# Substitutions at the interface of a nanobody with a Pseudomonadota ferredoxin

Target, a ferredoxin from Pseudomonadota: MYVILTTKPDEFHTVMEDGVTSVESYDYIFYGRKRANFTIAQIDGAERITIVEDTPPNIVNKVPSKLFESFGTLEEARAELDTLTHYGSMDIELRLV

Starting nanobody (VHH): EVQVVESGGGLVQPGGSLRLSCAASGFPATTRRAAMAWYRQAPGNQHERVAIILVYGIISYRDSVKGRFTISRDNAKNTGYLQMNSLKSEDTAVYYCATYATTVNDLDDTNEYWGQGTQVTVSS

The site on the target comprises strand residues T6, K8, F12, R48, I51, E53 and V60 through P64, helix residues K66, L67 and E80, and loop residues I59, F68 and E69. Numbering is sequential along each chain and follows no antibody scheme. All structures and binding outcomes here are computed predictions, and none has been measured. Each round modifies the current lead, initially the starting nanobody, and is compared with it.

## Target R48 and the stretch from K62 to F68

Round 1 makes Y100V in CDR3, where the tyrosine rests against target L67. The variant is annotated as affinity-lowering in the prediction and is set aside. It has no reliably modelled pose, so the reason is an inference: valine may be too short to cover the leucine as the aromatic ring does.

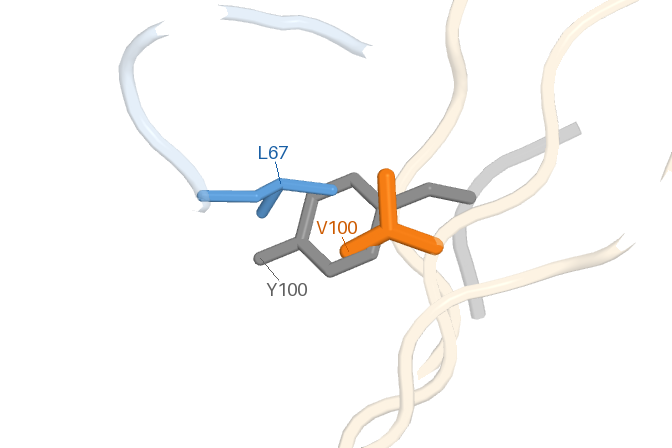
Y100V beside target L67, with the old side chain in gray, the new one in orange and the target residue in blue. In every panel, a dashed line is a polar contact in that particular model; the description keeps to bonds found in a majority of the models.

Round 2 makes T110D, replacing a CDR3 threonine that hydrogen bonds to target R48 and lies against target P64. Bottom line on T110D: predicted binding is essentially unaffected, and the current lead stays. The aspartate holds no consistent contact, even with the positive R48, which suggests that the threonine's contacts contribute little.

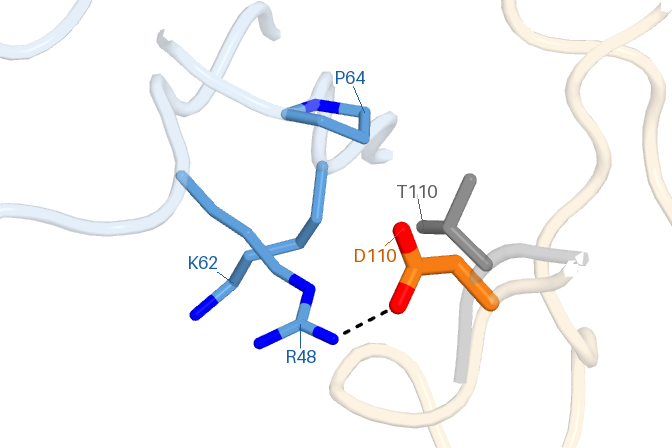
T110D with target R48, K62 and P64.

Round 3 combines Y100M+D108L in CDR3. Y100 contacts target L67, while D108 forms a salt bridge with target K62 and a hydrogen bond from its backbone to target R48. The computed verdict on this variant is an impaired binder, and it is not kept. Its placement on the target is uncertain. Loss of the ring, the charge or both could be responsible.

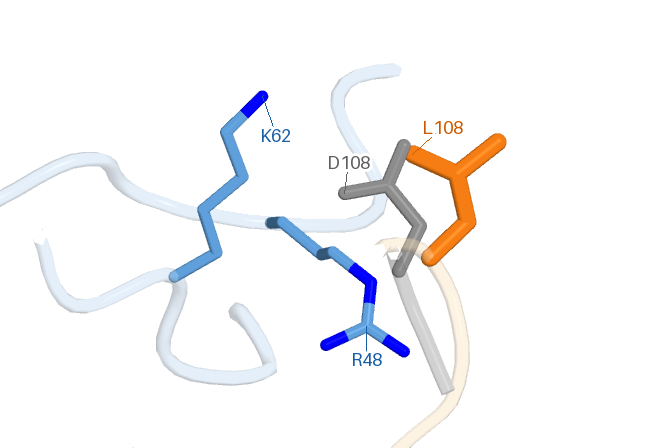
D108L with target R48 and K62, the variant laid onto the earlier design's pose.

Round 4 makes L54V+Y100L. L54 in CDR2 sits against target F68, next to the L67 that binder Y100 touches. Relative to the current lead, modelled binding deteriorates, and the pair is dropped. No dependable pose emerges. Both replacements are hydrophobic but smaller, so they may cover this patch less well, although their effects cannot be separated.

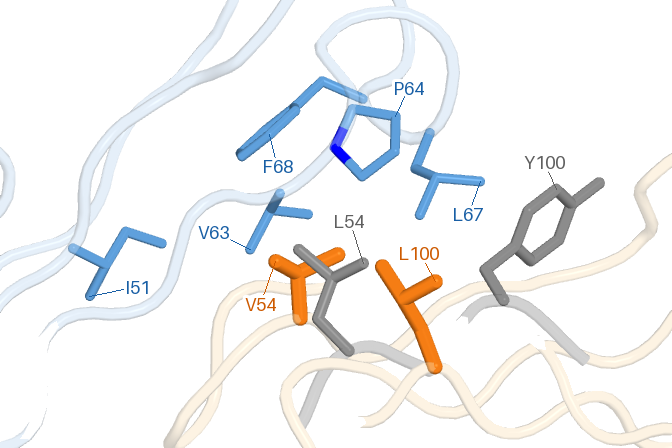
L54V+Y100L with target I51, V63, P64, L67 and F68.

Round 5 makes D108Y, removing the carboxylate that pairs with target K62. Under D108Y, expected affinity holds steady, and the current lead is retained. The tyrosine keeps the backbone hydrogen bond to target R48, lies along R48 and K62, and hydrogen bonds to K62. Contact with these long side chains plausibly makes up for the salt bridge.

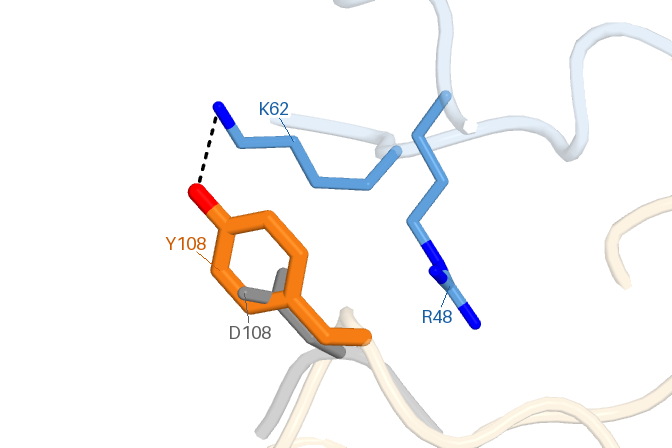
D108Y with target R48 and K62.

Round 6 makes Y100P at the CDR3 contact with target L67. The prediction annotates this variant as affinity-lowering, and the tyrosine stays. The bound arrangement is unresolved. Proline lacks the reach of tyrosine and also restricts the backbone, and either feature could disturb the contact.

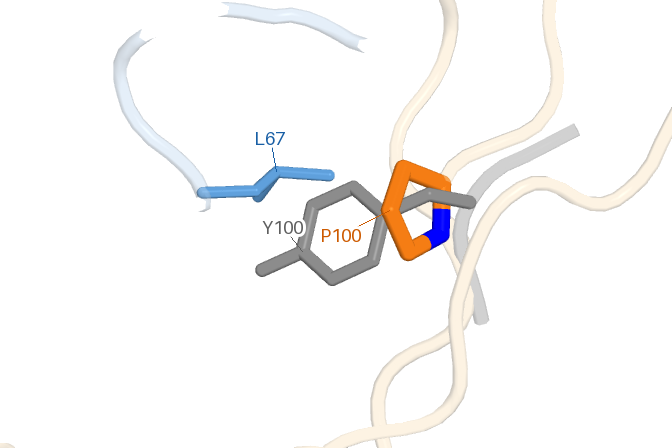
Y100P with target L67, the variant superimposed on the earlier design's pose.

Round 7 makes E112V, replacing the CDR3 glutamate that forms a salt bridge with target K66. Bottom line on E112V: poorer predicted binding, so it is not carried forward. The variant cannot be placed with confidence. Valine offers the lysine no opposite charge, suggesting that this salt bridge is worth keeping.

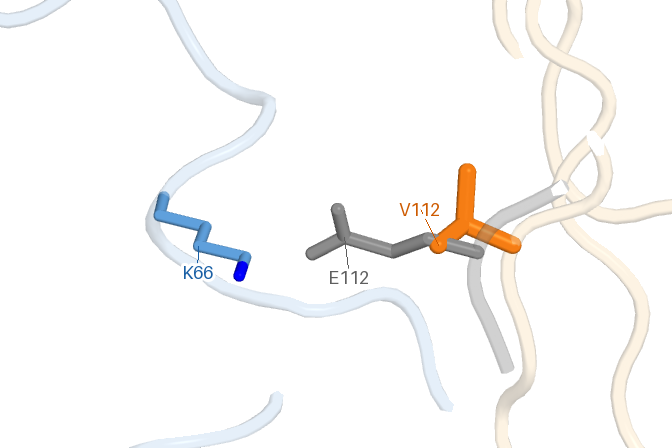
E112V with target K66.

## CDR2 and the hydrophobic patch at target L67 and F68

Round 8 makes I52L+Y100H, changing a CDR2 residue and a CDR3 residue that both lean on target L67. The modelled verdict is an impaired binder, and neither substitution is kept. There is no trustworthy pose to inspect. Histidine is a smaller, more polar ring than tyrosine and may suit the leucine less, but this pair does not isolate its effect.

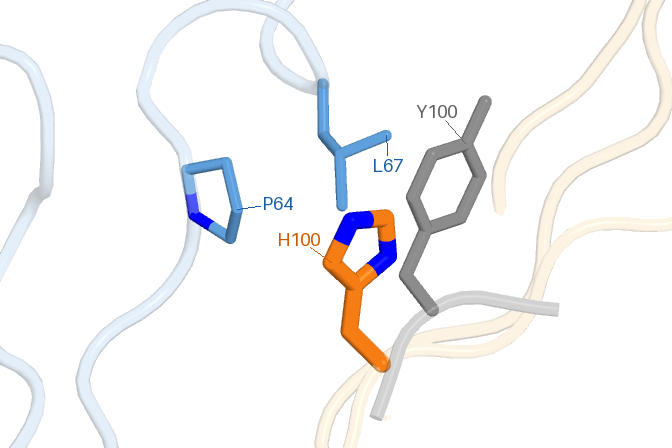
Y100H with target P64 and L67.

Round 9 makes I52L alone, at the same contact with target L67. Relative to the current lead, predicted binding deteriorates, and the isoleucine remains. The pose is again uncertain. Because leucine and isoleucine match in size and are similarly hydrophobic, the position of the branch probably matters, either for meeting the target or for supporting CDR2.

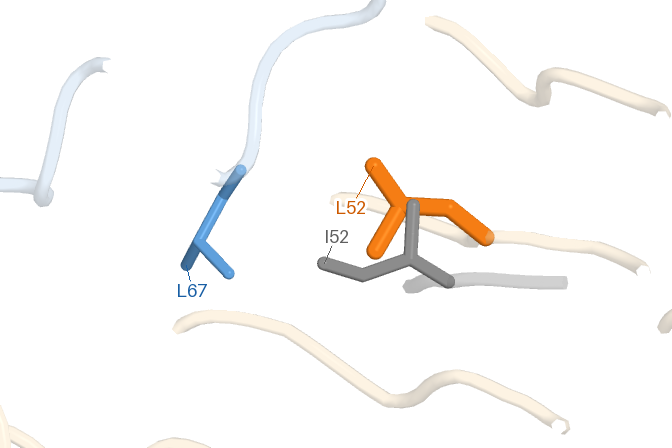
I52L with target L67.

Round 10 makes L54Y, where the leucine touches target F68. Under L54Y, computed affinity goes down sharply, and the variant is discarded. No convincing complex is modelled. Although aromatic rings often pair well, this space may be too tight for tyrosine or poorly suited to its hydroxyl.

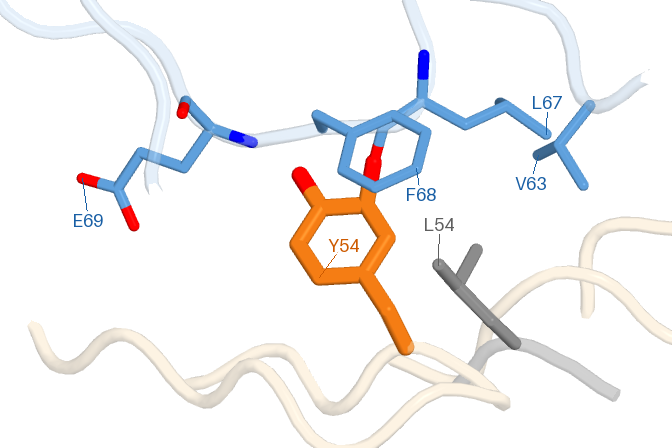
L54Y with target V63, L67, F68 and E69.

## CDR3 and CDR1 at the rim of the site

Round 11 makes D108E, lengthening the acidic residue that pairs with target K62 and bonds through its backbone to target R48. The variant is annotated as affinity-preserving in the prediction and does not replace the current lead. The backbone bond persists while the salt bridge moves to R48, and binder D63 no longer lies near the like-charged target E80. As with D108Y, the tolerance may reflect a backbone contact that different side chains can preserve.

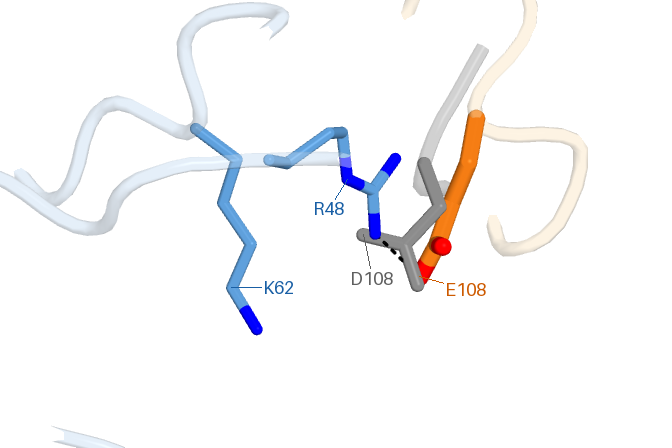
D108E with target R48 and K62.

Round 12 makes D109R, reversing the charge of a CDR3 residue that only grazes target R48. Bottom line on D109R: improved predicted binding, and the variant becomes the current lead. The arginine also just brushes R48, while elsewhere binder L54 gains contact with target V63. The local contacts do not explain the gain, though a small shift in how the nanobody sits is possible.

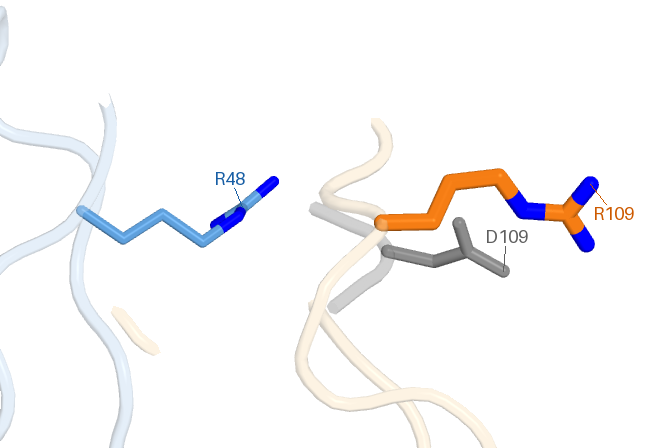
D109R with target R48.

Round 13 adds R33I+T103D, in CDR1 and CDR3 respectively. Neither original residue has a persistent contact with the target. The computed verdict is an improved binder, and both substitutions join D109R in the current lead. Neither new residue engages the target consistently. An effect on loop shape or overall charge is conceivable, and neither substitution can be credited alone.

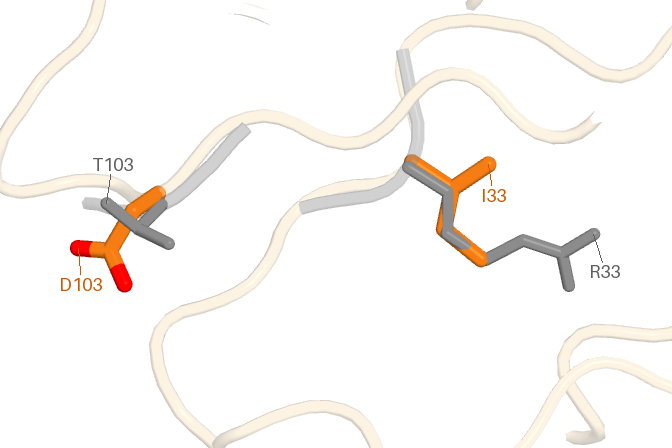
R33I+T103D, with no target residue close enough to be drawn.

Round 14 makes A34I in CDR1, where the alanine lightly touches target V63. Relative to the current lead, modelled binding improves, and A34I is carried forward. The isoleucine makes glancing contact along target N61, K62, V63 and P64. A larger nonpolar side chain probably fills space beside this strand that alanine leaves open.

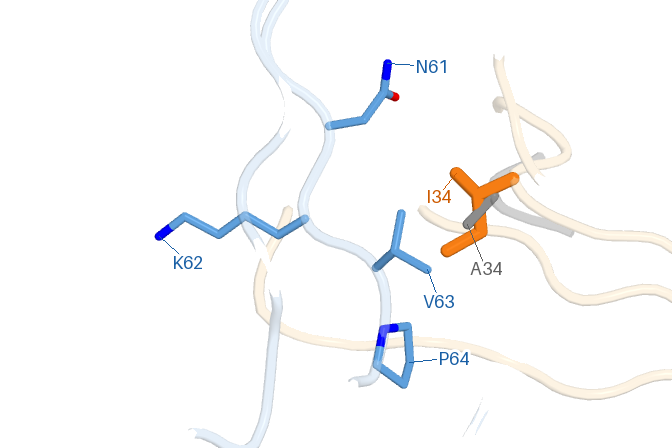
A34I with target N61, K62, V63 and P64.

## CDR1 and CDR2 along the target strands and the E69 loop

Round 15 makes I58R+R109E. In the current lead, I58 of CDR2 rests on target T6 and F12, and R109 skims target R48. Under this pair, expected affinity goes down, and neither change is kept. R58 lies against target I4 instead, and E109 remains marginal to R48. Binder L54 loses target V63, and binder D63 is no longer near target E69. Lost hydrophobic cover of F12 is a plausible cause, but so is restoring an acid at binder position 109, given round 12.

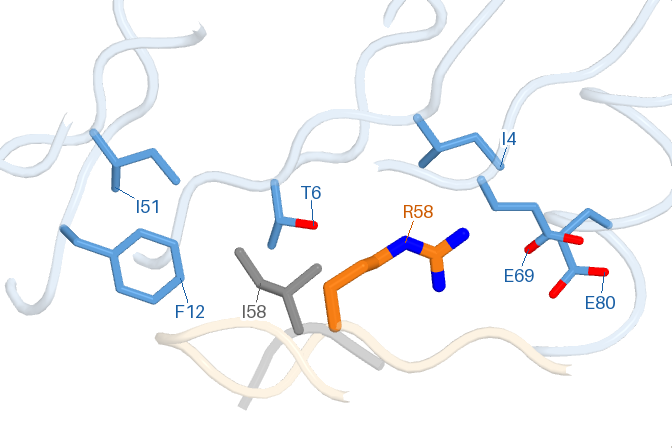
I58R with target I4, T6, F12, I51, E69 and E80.

Round 16 makes I34R, at the residue that lightly contacts target N61 through P64. The variant is annotated as strongly affinity-lowering in the prediction, and the isoleucine stays. No reliable pose is obtained. A space that favors isoleucine over alanine may still be unable to accommodate a long, charged side chain, particularly near the positive target K62.

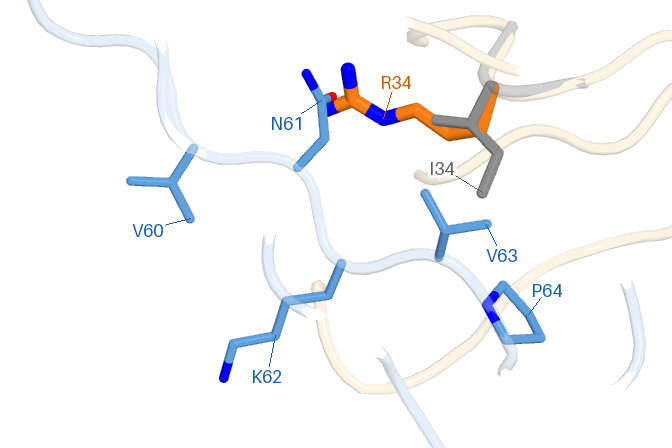
I34R with target V60, N61, K62, V63 and P64, the variant laid onto the earlier design's pose.

Round 17 makes Y61F, removing the hydroxyl from a CDR2 tyrosine in marginal contact with target E69. Bottom line on Y61F: computed binding is about the same, and the current lead is unchanged. The phenylalanine is just as peripheral, and binder R49 gains a hydrogen bond to the backbone of target K66. The hydroxyl appears dispensable.

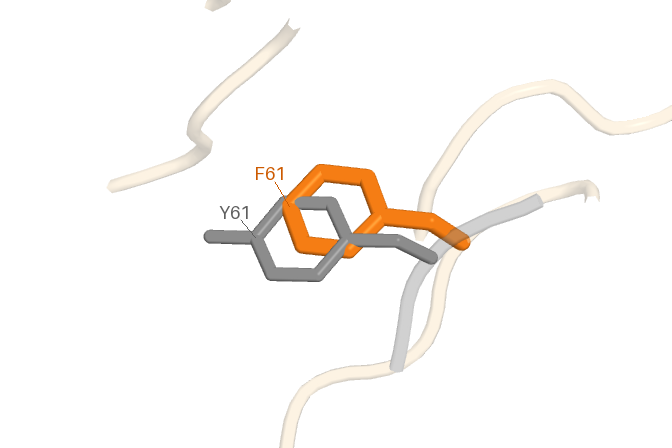
Y61F, with no target residue near enough to be drawn.

Round 18 makes L54Y in the current lead, where the leucine now contacts both target V63 and F68. The predicted verdict is a severely impaired binder, and the leucine is retained. The tyrosine lies against target V63, L67 and F68 and hydrogen bonds to the backbone of L67 and F68. Binder S60 trades its packing against target E69 for a hydrogen bond, and binder K66 loses its salt bridge to E69. Together with round 10, this suggests that the bulkier ring disturbs the surrounding fit at a cost that its added contacts do not repay.

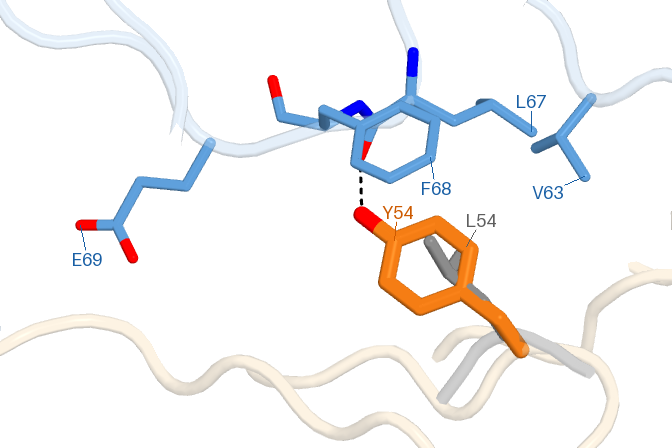
L54Y with target V63, L67, F68 and E69.

## The interface as a whole

The best design of the series is the lead from round 14, R33I+A34I+T103D+D109R. It is predicted to bind far better than the starting nanobody, and its interface is modelled with confidence.

Final sequence: EVQVVESGGGLVQPGGSLRLSCAASGFPATTRIIAMAWYRQAPGNQHERVAIILVYGIISYRDSVKGRFTISRDNAKNTGYLQMNSLKSEDTAVYYCATYATDVNDLDRTNEYWGQGTQVTVSS

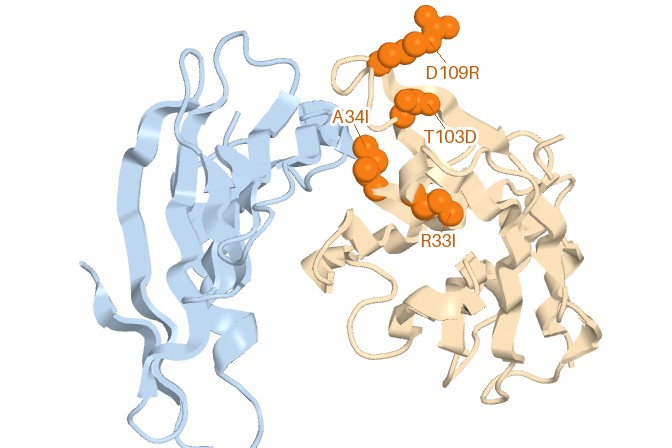
The whole final complex, with the target in pale blue, the binder in pale orange and the side chains that differ from the start as orange spheres.

The predictions favor closely fitted hydrophobic cover of target V63, L67 and F68, supplied by isoleucine at binder position 52, leucine at 54 and tyrosine at 100. They disfavor even the conservative I52L and strongly disfavor L54Y. Every variant that replaces Y100 fares worse, although only valine and proline are tested alone. Beside this patch, they favor glutamate over valine at binder position 112, opposite target K66.

The modelled interface extends across the target strands. Binder Y56 lies against target F12, I51 and E53 and hydrogen bonds to E53 and N61, while binder I58 covers target T6 and F12. Binder R32, V55 and L107 meet the target's V60 to K62 stretch. From the framework, binder R49 bonds to the backbone of target L67, and binder K66 pairs with target E69 and E80. None of these positions is varied alone, so their importance is inferred from the structure.

At the rim, the predictions favor a medium-sized nonpolar residue, isoleucine, at binder position 34 and strongly disfavor arginine there. They also prefer arginine to aspartate at 109 and favor I33 with D103 as a pair, for reasons the contacts leave open. There is more freedom at binder positions 108, 110 and 61, where D108Y, D108E, T110D and Y61F each leave predicted binding about the same.